The target was protein gustavus-like from Neoheterodontei, possibly a single domain of it.

Target sequence: MGNCSNIAVPDVNSSKPRWTHAVQFRDEFLRDKISAFSLGFRPINNNTVELVGSETNKIDGARWSRGFSSGRHVIEFIYPVHLRTEGARVGLGTKCTILGGNDVTNIVGGQGSLAVDLVTKKVIQNNKVVARFPRNKVLPDWFFMYLDIDNGTMQFGSDTEFFGTAFSGVMPTDEPLYPIVTGSKKGAIISIVYRGKGKDIEGPLRKNRSRKISNLANSLTSDSKSYKLALMR

Starting minibinder sequence: SDEDIIDFLERMLERMRRGEDAYAKFKSLFYVYQKMKGKEAIKRMIKILEEFLKEYGDNLLAAYYAQLLLAILKSKS

Backbone model:
């Protein structure tokens, strides 16, 4: 009965989508900002908020400035693990999604929205737990959301690891979906940065024998290896 | 050790001054800073980053990541 809507929850061991290898960051994306937040957050810069708390809300939230109606997008989050407490979520909502409240039913993951709770590892859509993610792991301080609005998937990774698919199915609304973060720990520092839009990479290029796509994949992998080598020194 | 991490920070900032990619260098720093334990070492990193921002504050990418790391370090001290 309840599993019919959740059958589409994908295997967390799925491979990173090919389109994520072609996304290019541009410095001008840093000018896009977190444009709305509840009373307990204050901005530090365009992309970063600090939770200072309020008498009104136990949990506060912040919404990034652009909503997505289609396409494939990479969104970077920095949300340090030690700053994740009750209601620490990353997700997608609308301009109507309540950003702050007194419990987890009053934040992203509620009606018309979809979120991953970073502490409980629950995926929540329309106030209903639809999956658990990630299994037996913790998303690191610095991670990426790989969002495919067209095919209805929300996946996560870092420079060193693909964590898999948190959600696959029908997005909670046809309205534009905005990245949203929430938290409750005073002193929490949270950042949202747009990393770019995915473009269609032509399907099986074997028919046309093109191999240009592989060079972009190596670039992303090289950054991860360079980081590990720097740590070892 | 905290001293190794401070040495690493100074090397990454110097490589940025020589024109190397700020995103890659701050990515490396974000994976290492979490291992710092000493309050005095955190205060030293804060001072180093504040001086870097005075010099490089008009570089959009470097300023963004330096401000973010600085805020996180201040929350630990």

All structures and binding outcomes here were predicted by computation, and none was checked by experiment.

The first design carried Y23R, in the binder's helix 2, and computed binding went up sharply. The tyrosine had rested against the target's W142 and R195. Arginine kept the contact with W142 and formed salt bridges to the target's E76 and D159. These charge pairs probably outweighed both the nearness of the positive R195 and the hydrogen bonds that binder Q34 and Y65 lost as the pose shifted. This design became the baseline.

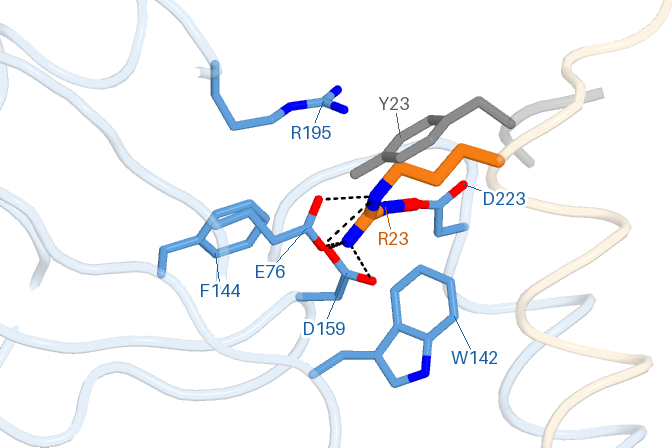
Y23R is shown near target E76, W142, D159 and R195, with the old side chain gray, the new one orange and target residues blue. Dashes in these pictures mark polar contacts in a single prediction; the text follows the consensus of the predictions, so the two can differ.

K25N/V32M/Y65Q/A71F gave a much poorer predicted binder, with no reliable placement on the target. In the baseline, binder K25 and V32 had no lasting contacts, while in helix 4, Y65 lay against target W142 and A71 against target I44 and I189. Losing an aromatic ring or crowding the alanine's site could have been responsible, but the substitutions could not be separated.

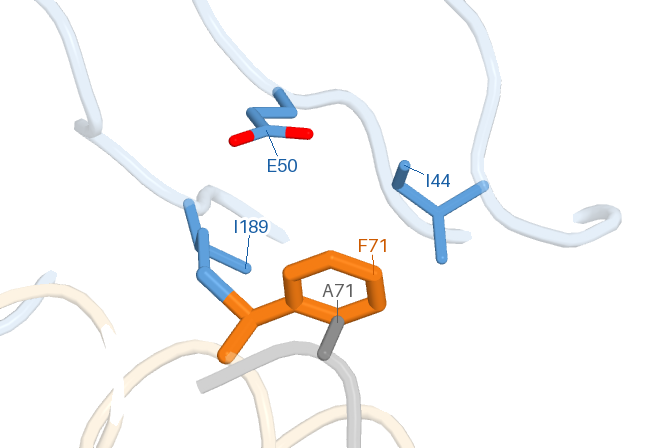
A71F is shown with target I44, E50 and I189.

With R23Y/K35N/L60S/L61I, computed binding fell steeply. Restoring tyrosine removed the salt bridges to target E76 and D159. Serine 60 only grazed target L30, whereas leucine had leaned on target D27 and R31. Isoleucine 61 kept target F25 but traded L30 for D27, and asparagine 35 made little contact. The reversal at 23 probably contributed, given the first design's result.

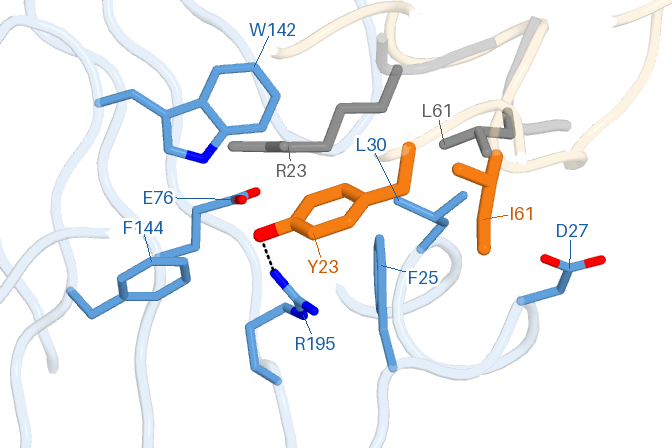
R23Y and L61I are shown with target F25, D27, L30, E76, W142 and R195.

Y31E, in helix 2, left computed binding about level. The baseline's tyrosine had touched and hydrogen-bonded to target D141. Glutamate found no regular partner, and binder F30 also lost contact with D141, suggesting that these interactions contributed little. The baseline kept its tyrosine.

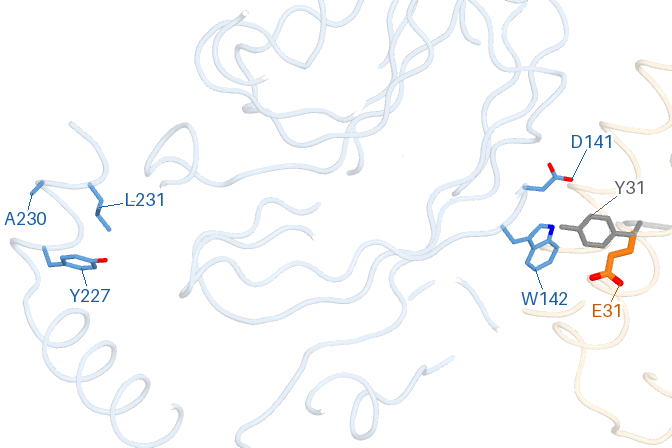
Y31E is shown with target D141, W142 and Y227.

Y31K at the same position was computed to be unfavorable. Lysine also gave up the contact with target D141 without gaining another, and the pose shifted. Since glutamate had lost the same hydrogen bond harmlessly, the contacts did not explain the decline.

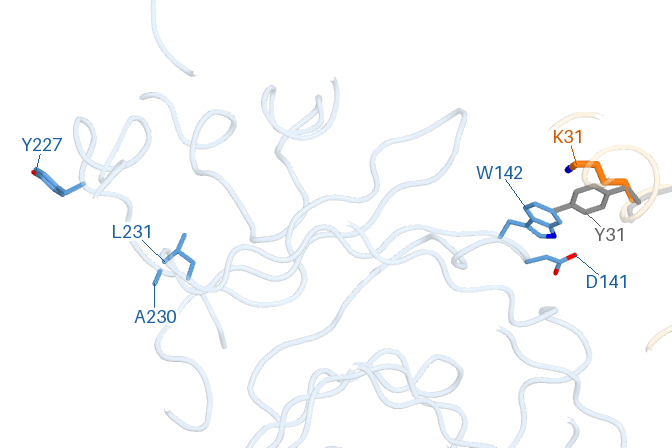
Y31K is shown with target D141, W142 and Y227.

Y31F made no appreciable difference to predicted binding and was not kept. Phenylalanine lacks the tyrosine hydroxyl and made no persistent contact, while binder Q34 picked up a hydrogen bond to target D141. The tyrosine's own bond again appeared dispensable.

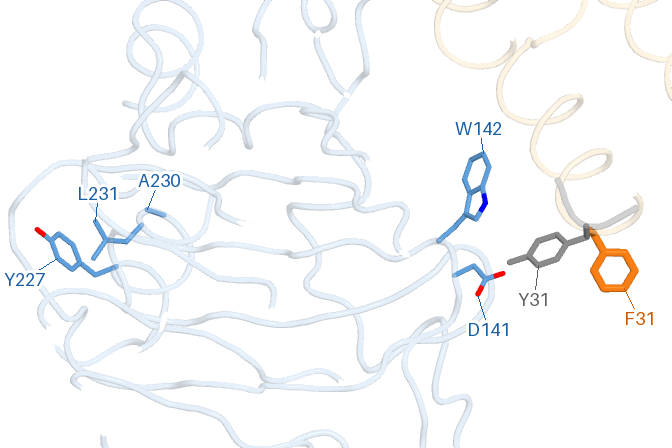
Y31F is shown with target D141, W142 and Y227.

R23H made a far poorer predicted binder. Histidine touched target W142 and hydrogen-bonded to target R195 in a shifted pose, but the salt bridges to E76 and D159 were gone. Histidine is shorter than arginine and mostly neutral. Together with the tyrosine result, this suggested that the site needed a long, positively charged side chain.

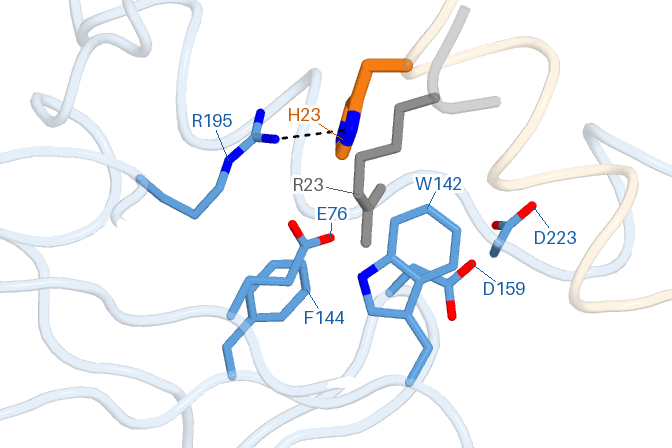
R23H is shown with target E76, W142, D159 and R195.

F8L/S28G/F30M/L60Y was computed to be strongly unfavorable. Methionine 30 retained target W142 but lost the phenylalanine's contacts with P80 and D141. Tyrosine 60 left target D27 and R31, hydrogen-bonding instead to N47 and the backbone of L30, while the new residues at 8 and 28 only brushed the target. Glycine also tends to destabilize helices. The pose moved, and no one substitution could be blamed.

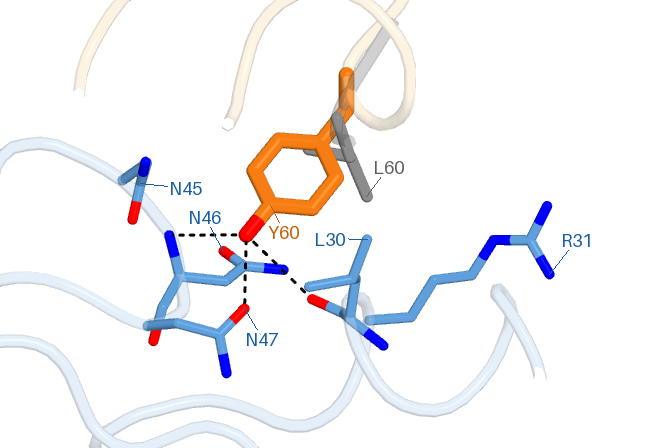
L60Y is shown with target L30, R31, N45 and N47, the old binder overlaid on the new pose.

Computed binding went up with S75V, near the end of helix 4. Serine had scarcely reached target I189, whereas valine settled against both I189 and G187. Its branched, nonpolar side chain probably covered this strand surface better than a small hydroxyl could. V75 joined R23 in the baseline.

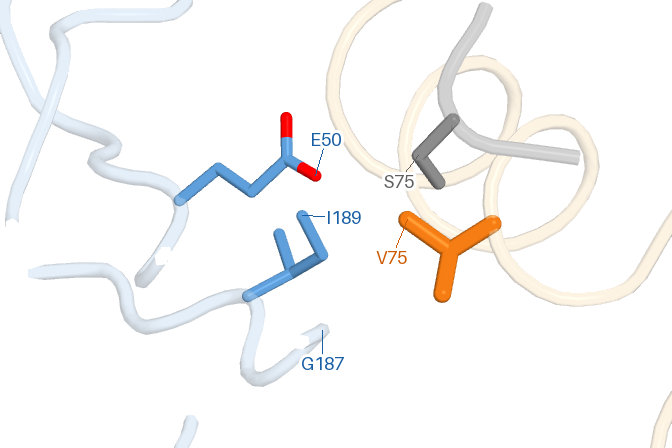
S75V is shown with target E50, G187 and I189.

L61E produced a poorer predicted binder. Leucine, early in helix 4, had made hydrophobic contact with target F25 and L30. Glutamate touched target F29 instead and brought its negative charge close to target D27. Binder L60 also lost D27, and binder Y64 exchanged L30 for F29. In this setting, lost packing and charge repulsion were plausible costs.

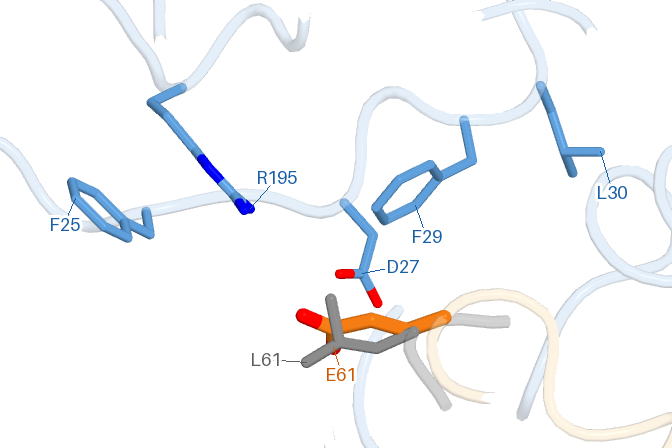
L61E is shown with target F25, D27, F29 and L30.

Next door, L60E lowered computed binding. Leucine had lain across target D27, L30 and R31, but glutamate made only a glancing contact with L30 and no salt bridge to R31. Binder L61 also lost target F25. A new hydrogen bond from binder Y65 to target R195 apparently did not make up for the lost nonpolar contact.

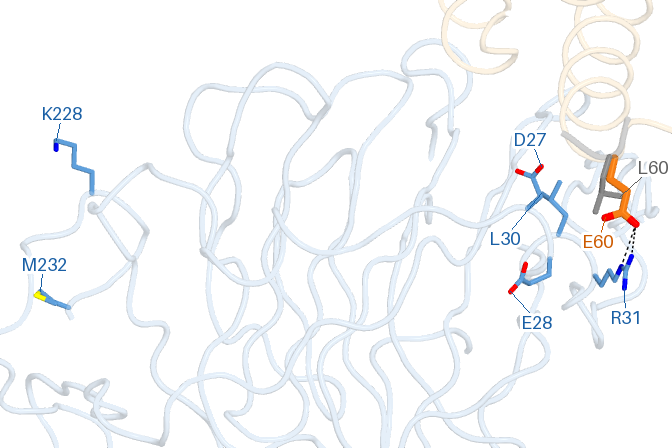
L60E is shown with target D27, E28, L30 and R31.

F26W/A63M/Q67Y/L68D was computed to be highly unfavorable, and no dependable pose emerged. Binder Q67 had hydrogen-bonded to target N45, and L68 had sat loosely over a patch including target I78 and I189. Binder F26 had made only slight contact, and A63 none that lasted. Burying aspartate beside isoleucines could be costly, though removing the glutamine or enlarging the other residues might also have mattered.

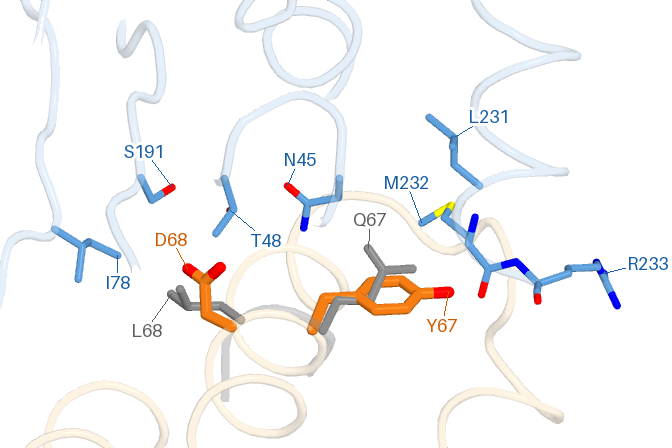
L68D and Q67Y are shown with target N45, T48, I78 and S191, the variant overlaid on the earlier pose.

F26L alone, in helix 2, sent computed binding far down. Phenylalanine had only skimmed target W142, and leucine made no sustained contact. However, the pose shifted, binder R23 lost target W142 and its salt bridge to D159, and binder L60 lost target D27. The ring may therefore have worked indirectly, by holding the binder's interface residues in position.

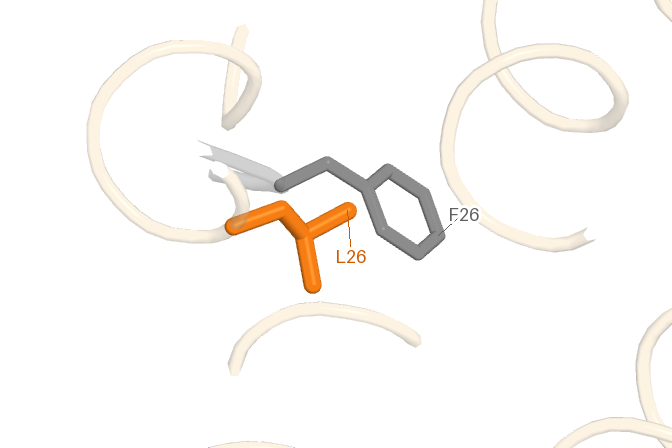
F26L is shown with the old binder overlaid on the new pose and no target residue near enough to draw.

Y31E/L61E/Q67E/I72L gave a better predicted binder and became the baseline. Glutamate 31 hydrogen-bonded to target S224, where tyrosine had by then only grazed D141 and W142. Glutamate 61 lost target F25 and sat near the like-charged D27, but kept L30. Glutamate 67 preserved the hydrogen bond to target N45, and leucine 72 the contact with target I189.

The pose also shifted, so that binder R15 and K25 formed salt bridges with target D223 and binder F8 met target Y227. Engaging this target helix may have driven the gain. Y31E had been neutral alone and L61E unfavorable, so their effects may have depended on context, or the other substitutions may have compensated.

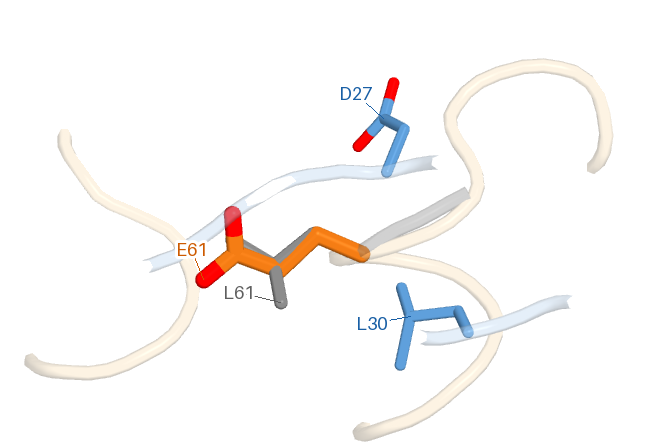
L61E is shown with target D27 and L30, the old binder overlaid on the new pose.

With A71Y, computed binding dropped heavily. Alanine had fitted against target I44 and I189. Tyrosine kept those contacts and added hydrogen bonds to target R42 and E50, but the pose moved, and binder F8, R15 and K25 lost their hold on target Y227 and D223. The ring probably needed more room than the site offered, consistent with the earlier design containing A71F.

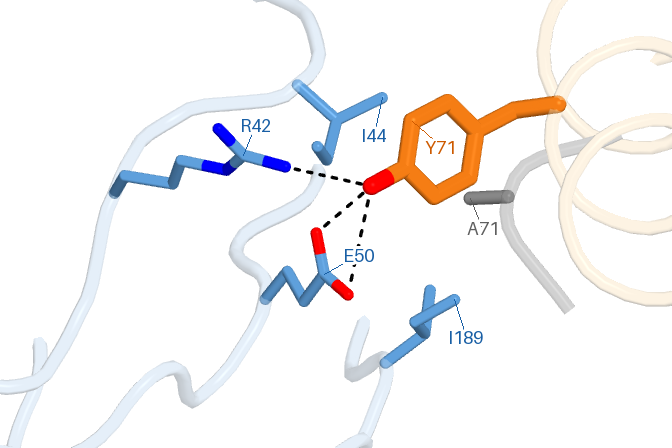
A71Y is shown with target R42, I44, E50 and I189.

The best design overall was Y23R/Y31E/L61E/Q67E/I72L/S75V, a far better predicted binder than the start, with a confidently modelled interface.

Final sequence: SDEDIIDFLERMLERMRRGEDARAKFKSLFEVYQKMKGKEAIKRMIKILEEFLKEYGDNLEAAYYAELLLALLKVKS

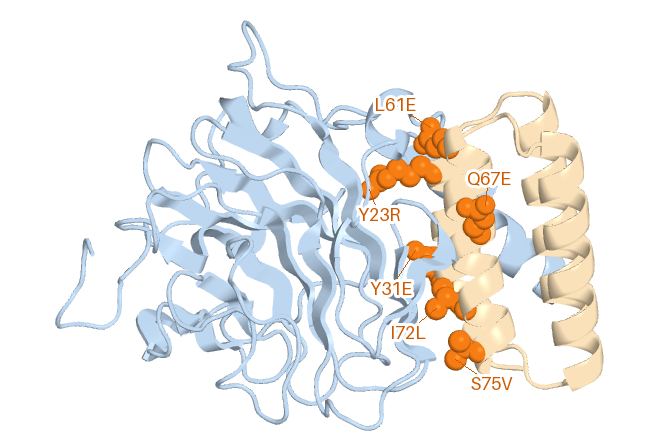
The final complex is shown with the target pale blue, the binder pale orange and side chains that differ from the start as orange spheres.

The predictions favored a binder that paired with this target's acidic residues and covered its nonpolar patches. The clearest preference was for arginine at binder position 23, reaching target E76 and D159 beside W142. In helix 4, they favored leucine at 60 against target D27 and R31, little bulk at 71 against I44 and I189, and nonpolar valine at 75 against G187 and I189. Phenylalanine at 26 was preferred to leucine despite making little direct contact.

Other parts of the modelled interface were never tested by single substitutions. Binder F30 and Y65 lay on target W142, Y64 on L30 and V193, L68 on I78 and L72 on I189, while E67 hydrogen-bonded to N45. Binder R15 and K25 supplied positive charge to target D223, with F8 and E31 meeting Y227 and S224.

The predictions argued against tyrosine or histidine at 23, lysine at 31, glutamate at 60 and a large ring at 71. Glutamate at 61 appeared in an improved design only alongside other substitutions. New hydrogen bonds were not enough to raise computed binding when they came at the expense of established salt bridges and packing.